# Tuning a minibinder against a Nocardiaceae DUF3558 protein

An arginine projects from a strand of the target, a DUF3558 domain-containing protein from Nocardiaceae, and meets both an aspartate and the backbone of the starting 92-residue minibinder.

Target: MAVAALVFCGACSPGVSGEPVAELWDPCTIPSDAVAAAGVNAEIVDSGQFDQGNSQWRYCSFRQDWFVLTISSTTTAISEFRGDSRSVNQEDIDIGGRPALSFQQLPGTLDEACHIAYASTAGAIEFAVRNAGDPSTVGDYCAEARRISGALESATPP

Starting binder: SLAKELRKKLKKVIEEVLDELEEAIKDGPKPPSPQAIKILKRIIKKLENNGDREEIRKDIRKLAYVSDEGYYYFKYFAKKYGISKEELEKIV

A model of the two together, with the target as the first chain:
Amino acid sequence: MAVAALVFCGACSPGVSGEPVAELWDPCTIPSDAVAAAGVNAEIVDSGQFDQGNSQWRYCSFRQDWFVLTISSTTTAISEFRGDSRSVNQEDIDIGGRPALSFQQLPGTLDEACHIAYASTAGAIEFAVRNAGDPSTVGDYCAEARRISGALESATPP
Amino acid sequence: SLAKELRKKLKKVIEEVLDELEEAIKDGPKPPSPQAIKILKRIIKKLENNGDREEIRKDIRKLAYVSDEGYYYFKYFAKKYGISKEELEKIV
Repeated sequence: MAVAALVFCGACSPGVSGEPVAELWDPCTIPSDAVAAAGVNAEIVDSGQFDQGNSQWRYCSFRQDWFVLTISSTTTAISEFRGDSRSVNQEDIDIGGRPALSFQQLPGTLDEACHIAYASTAGAIEFAVRNAGDPSTVGDYCAEARRISGALESATPP
Repeated sequence: SLAKELRKKLKKVIEEVLDELEEAIKDGPKPPSPQAIKILKRIIKKLENNGDREEIRKDIRKLAYVSDEGYYYFKYFAKKYGISKEELEKIV
């Protein structure tokens, strides 16, 4: 009686060549004088990228007196922003001739942030204007997001 | 001491925020930012290991830049656990 040895033959097939996913546009490449012309302090205070499921995000943040601006590039489609139960007070608006979505995010203090997103080739571009950590200085975050996105839309990709 | 007590309170706050975001990750097509979850876990580790105060502060500030709900819950639980506005401003 021969004793059969069990050998785990893991076939390590080479995968399909891992072509890089098309790199998201980096919002930090917006020229600093364009940011300054939009009335925003052009010093970058944070930047980065992350993946979430099949969504990729790249962002660049700027701090002004009473708000932080975050400009993001994402593979998330604009329809996913519309379908998110946490995106409330949705309003269809026009930014530089592009159909855009203005919304606020739950859970959150609705008068402390506003988001504007529009479609781009890779998914969407998002402008988020958030409280800079001083609740005694309150502004109209959606008006500011609209103003800034209107000023900077032409610097963002199609 | 007061500093030790603040770190204990802050750790509890961050744990509560993480619990809320991990529960919310089961929701709809736009789950919470995974960077927010990674940041929260990193803060907990630093608090457990007597991590550098400035590095913890930078992580908390980054939470505000990437997550409306993460920052909202941070403020909510900080108040619940008795971290004063003055103490919070020293951290954020």

Every structure and binding effect here comes from a prediction model and its assessment of the interface, not from measurement. Each trial makes swaps in the parent, the best binder so far.

## Trial 1

Problem: Binder A64, in helix 3, grazes target R130. What does A64Q do?

Solution: Computed binding is essentially unchanged, and the parent stays. Glutamine hydrogen-bonds to the backbone of target N131 and A132, perhaps only replacing bonds to water.

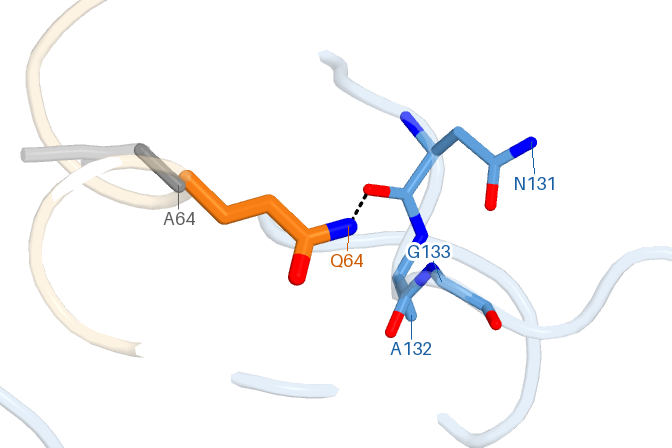
A64Q, with the old side chain gray, the new one orange, and target N131, A132 and G133 blue. Throughout, dashed lines are the polar contacts of just the one model drawn; only those that persist from model to model count as bonds in the text.

## Trial 2

Problem: Binder P32, in helix 2, brushes target Q52. How does P32S fare?

Solution: It is predicted to bind more tightly and becomes the parent. Serine only skims target R130, but binder K30 and P31 now rest against target R86 and W57, respectively. Removing proline may let this segment settle, despite bringing two positive charges together.

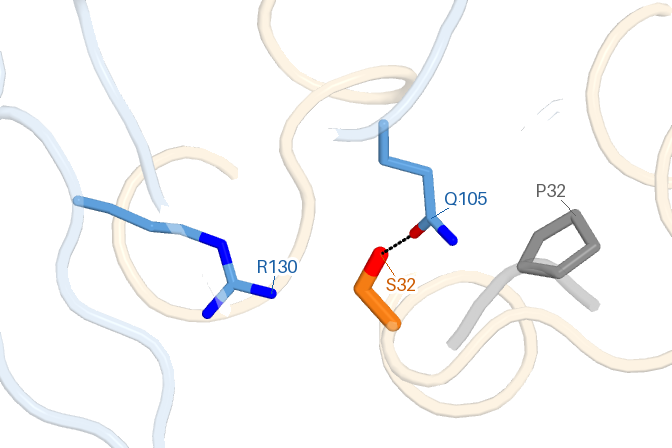
P32S near target Q105 and R130, with the old binder laid onto the new pose.

## Trial 3

Problem: Binder loop residues D27 and S67 lightly touch target R86 and R130, respectively. What follows from D27S/S67A?

Solution: Computed binding goes down, and the parent stays. The model cannot place this variant reliably, so contacts offer no explanation.

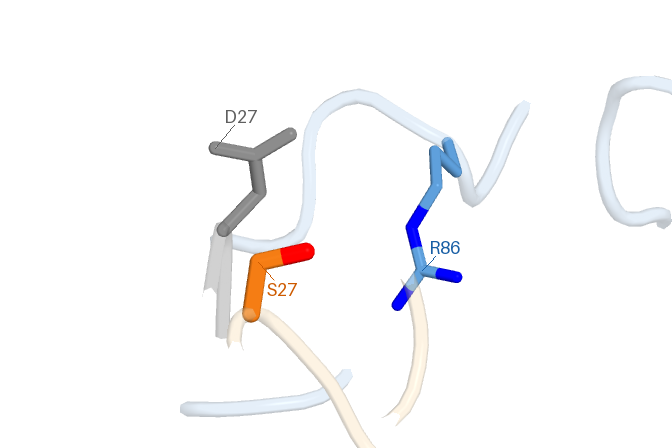
D27S beside target R86.

## Trial 4

Problem: Binder A24 in helix 1 grazes target R86, while Y71 in helix 4 lies against target G133. How does A24G/Y71K compare?

Solution: It is level by the score and is not kept. The G24 backbone hydrogen-bonds to R86, and K71 forms a salt bridge with target E112. Binder K30 leaves R86, possibly offsetting these gains.

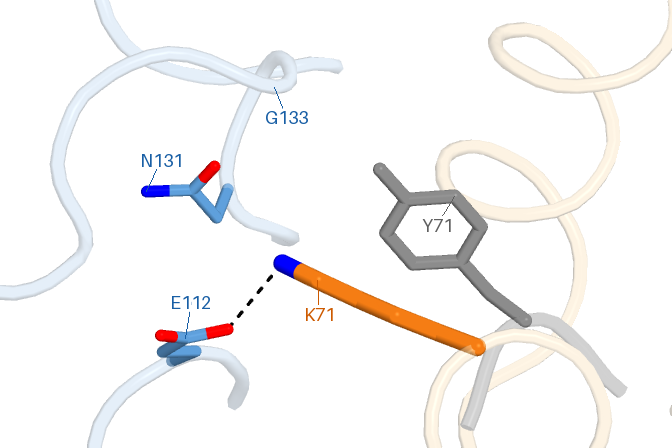
Y71K with target E112, N131 and G133.

## Trial 5

Problem: Binder P31, in helix 2, nestles against target W57 and F81. What does P31A do?

Solution: Predicted binding holds steady, and the parent stays. Alanine merely brushes target Q52 and R86, suggesting that proline's aromatic contacts are dispensable.

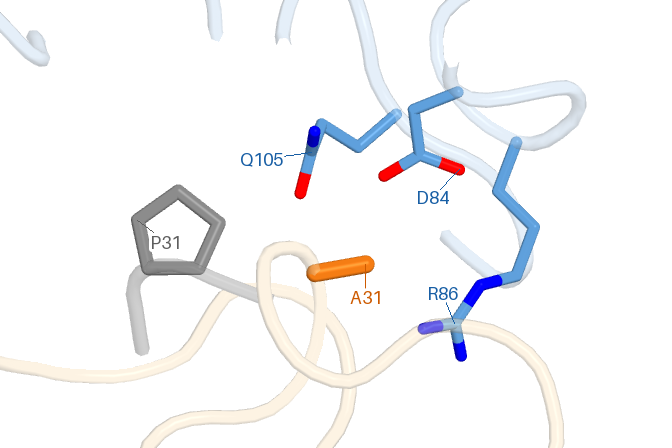
P31A near target D84, R86 and Q105, with the old binder laid onto the new pose.

## Trial 6

Problem: In a binder loop, P29 skims target E80, D84 and R86, and K30 leans on R86. What comes of P29K/K30I?

Solution: It is predicted to bind far more weakly and is dropped. No trustworthy pose emerges, and neither swap can be blamed alone.

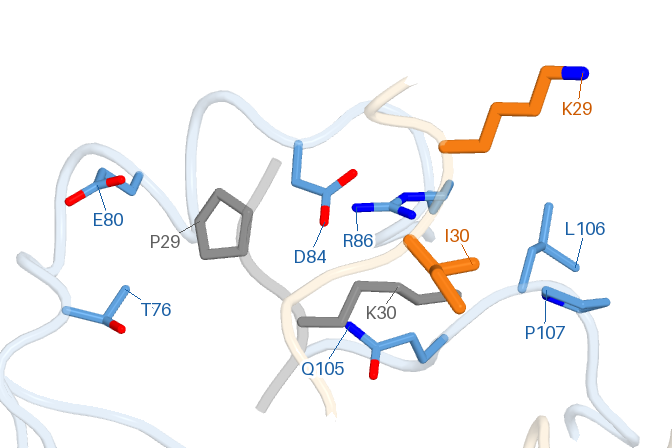
P29K/K30I laid onto the parent's pose, near target E80, D84, R86 and L106.

## Trial 7

Problem: Binder Q35, in helix 2, contacts target F50 and Y59, while binder Y71 contacts target G133. How does Q35Y/Y71N fare?

Solution: Computed binding goes up sharply, giving a new parent. Y35 keeps both aromatic neighbours and hydrogen-bonds to Y59, while N71 bonds to the backbone of target N131. A ring with a hydroxyl plausibly suits the aromatic patch, though the swaps share the credit.

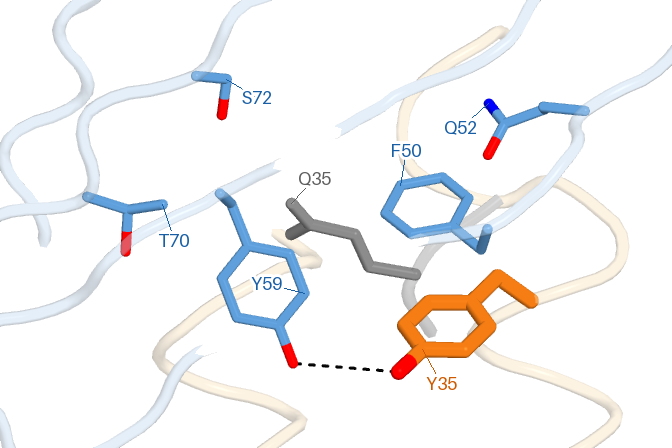
Q35Y among target F50, Q52 and Y59.

## Trial 8

Problem: Binder K62 in helix 3 forms a salt bridge with target D46. E69 in helix 4 pairs with target R86 and touches P107. What does K62E/E69D do?

Solution: It is far inferior by the score and is discarded. There is no reliable pose, but E62 might repel D46, and the shorter D69 might not reach R86.

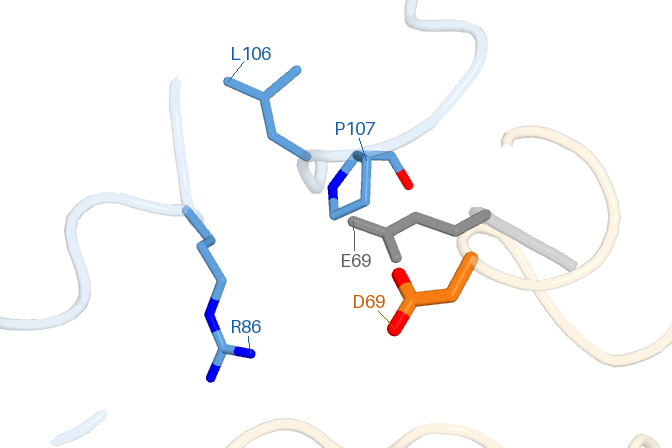
E69D with target R86, L106 and P107.

## Trial 9

Problem: Binder P29 brushes target D84 and R86, and P34 in helix 2 rests on target Q52. What follows from P29F/P34A?

Solution: The pair is predicted to bind more tightly and is carried forward. F29 reaches target T76, while A34 retains Q52. A larger nonpolar surface or a freer backbone could be responsible.

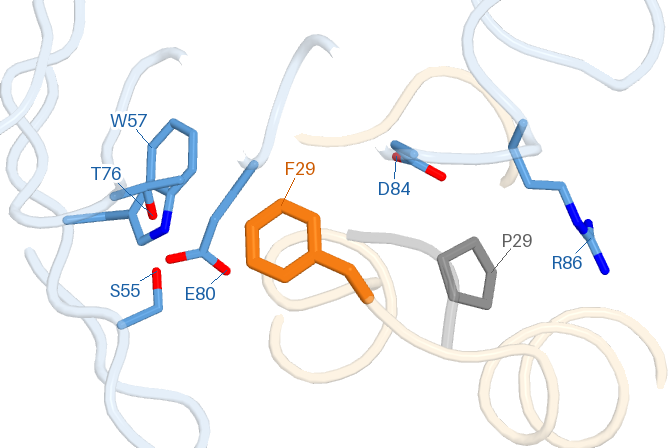
P29F near target W57, T76, D84 and R86.

## Trial 10

Problem: Binder A24 grazes target R86. Binder Y65, in helix 3, contacts target V45, D46, S61 and V68, and its backbone hydrogen-bonds to T70 and R130. How does A24E/Y65N compare?

Solution: It is superior by the score and becomes the parent. E24 forms a salt bridge with R86 and touches target P107. N65 keeps the backbone bonds and adds a hydrogen bond to D46, suggesting that a small polar group suits this spot.

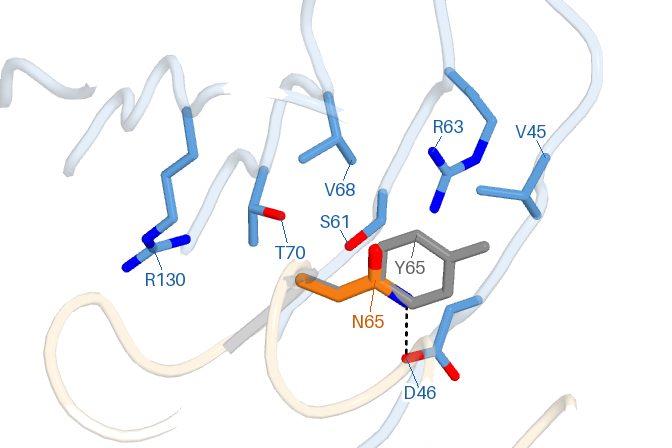
Y65N with target D46, S61, T70 and R130.

## Trial 11

Problem: Binder loop residue G28 has no lasting target contact, and S67 skims target R130. What does G28A/S67A do?

Solution: Computed binding goes down steeply, so the parent stays. Neither alanine gains contacts, and the backbones of binder F29 and K30 lose their bonds to target R86 and Q52. The loop may need glycine's flexibility, although S67A also appears in trial 3's loss.

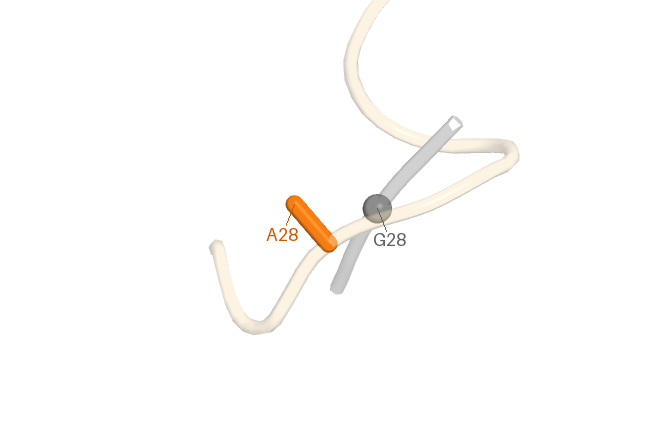
G28A, with no target residue close enough to draw.

## Trial 12

Problem: Binder E24 pairs with target R86, and both it and binder E69 touch target P107. What comes of E24T/E69A?

Solution: Predicted binding is about the same, and the parent stays. T24 gives up the salt bridge, while A69 still touches P107. The bridge seems dispensable, though a new bond from the binder's V66 backbone to target R130 may compensate.

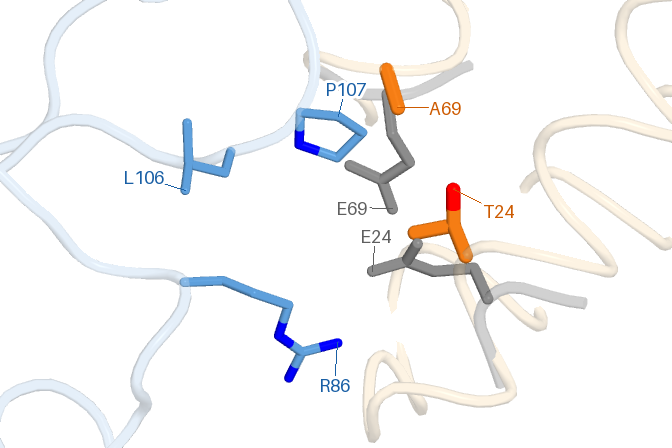
E24T/E69A beside target R86, L106 and P107.

## Trial 13

Problem: Binder S33, in helix 2, makes no persistent target contact. How does S33I fare?

Solution: It is predicted to bind much more weakly and is dropped. Isoleucine hardly reaches target R86, and binder F29 and K30 lose their hydrogen bonds to the target. The branched side chain probably disturbs the neighbouring loop.

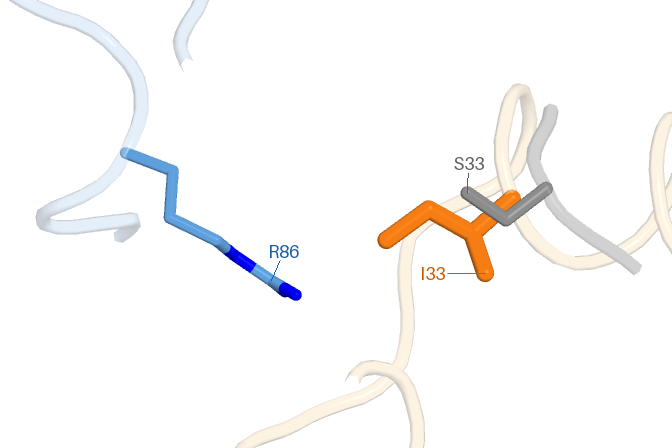
S33I beside target R86.

## Trial 14

Problem: Binder A64 lightly touches target V68 and R130. What does A64F do?

Solution: Computed binding hardly moves, and the parent stays. The ring only grazes the same residues. Together with A64Q, this suggests a position that tolerates bulk without rewarding it.

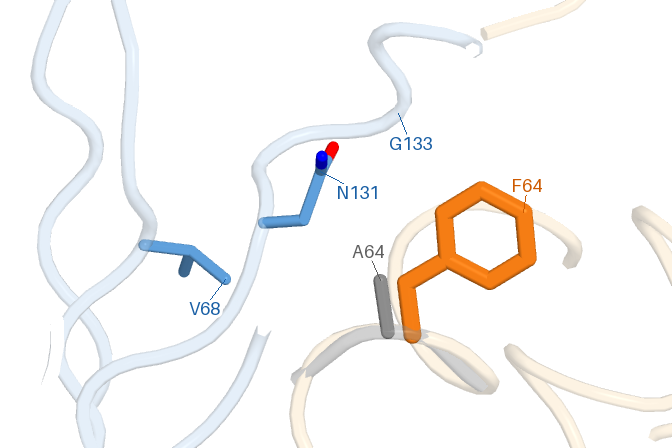
A64F with target V68, N131 and G133.

## Trial 15

Problem: Binder R61, in helix 3, sits near the like-charged target R63, and binder E69 rests on target P107. What follows from R61L/E69F?

Solution: It is far inferior by the score and is not kept. L61 finds no stable partner. F69 spreads across target R86, Q105, L106 and P107, while binder F29 and K30 lose their backbone bonds to the target. The ring may crowd their loop, though R61L could also contribute.

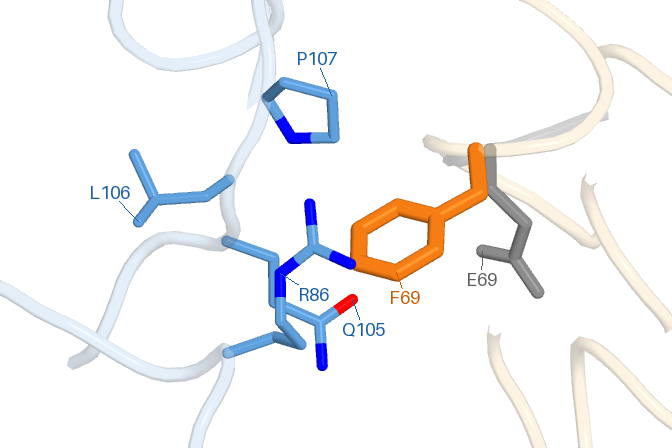
E69F among target R86, Q105, L106 and P107.

## Trial 16

Problem: Binder K62 and N65 both engage target D46, and K62 also hydrogen-bonds to target Y59. How does K62Y/N65D compare?

Solution: Computed binding goes down greatly, leaving the parent in place. The pose is uncertain, but removing a positive charge and adding a negative one beside D46 is likely unfavorable.

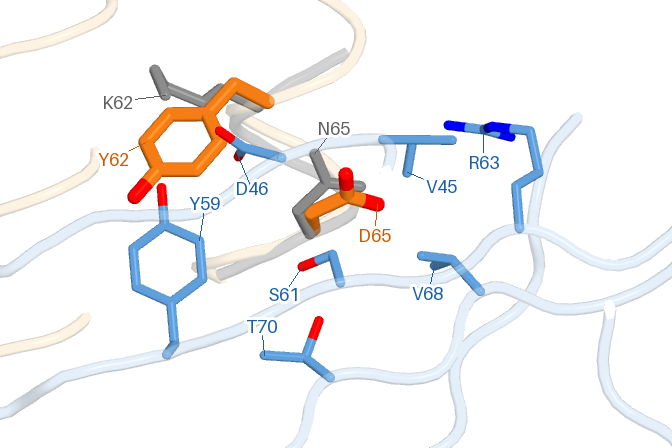
K62Y/N65D laid onto the parent's pose, near target D46, Y59 and S61.

## Trial 17

Problem: Binder K30 lies along target R86 and hydrogen-bonds to Q52 and the L106 backbone. Binder K62 engages target D46 and Y59. What does K30L/K62M do?

Solution: It is predicted to bind far more weakly and is discarded. The binder shifts, L30 makes only glancing contacts, and M62 touches D46 without a salt bridge. Nonpolar chains probably cannot replace the amino group of one or both lysines.

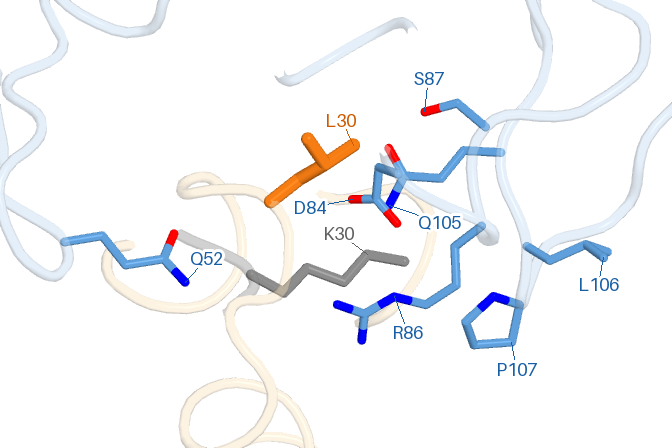
K30L near target Q52, R86, Q105 and L106.

## What this target wants

The best design carries A24E/P29F/P32S/P34A/Q35Y/Y65N/Y71N. It is predicted to bind far more tightly than the start, with a confidently modelled interface.

Final binder: SLAKELRKKLKKVIEEVLDELEEEIKDGFKPSSAYAIKILKRIIKKLENNGDREEIRKDIRKLANVSDEGNYYFKYFAKKYGISKEELEKIV

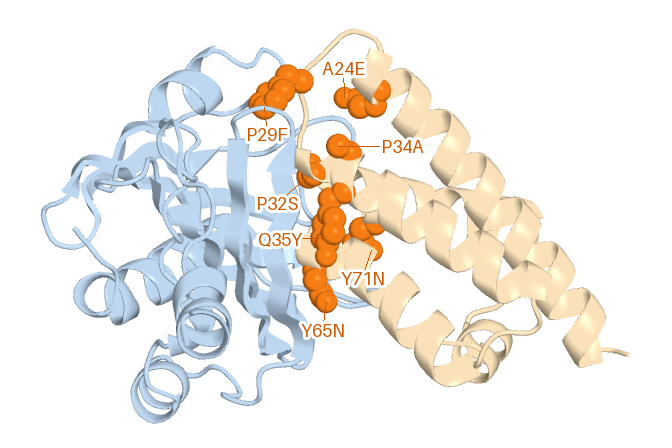
The final complex, with the target pale blue, the binder pale orange and side chains that differ from the start as orange spheres.

Along the target's strands, the predictions favor a tyrosine at binder position 35 against target F50 and Y59, introduced together with asparagine at 71. Beside target D46, they favor lysine at 62 and a neutral hydrogen-bonding residue at 65. Binder D68 and K75 form salt bridges with target R130 and E112, though no trial tests them.

Facing the target's R86 and Q105 to P107 loops, the favored binder has G28, F29, K30, S32, S33 and A34, a stretch that combines small residues with hydrogen bonds from positions 29 and 30. Binder positions 24, 31 and 64 appear tolerant.

The predictions argue against isoleucine at 33. Paired swaps also suggest keeping both lysines, G28 and S67, and avoiding acids beside target D46 or a bulky ring at binder position 69. Extra contacts alone do not guarantee tighter predicted binding.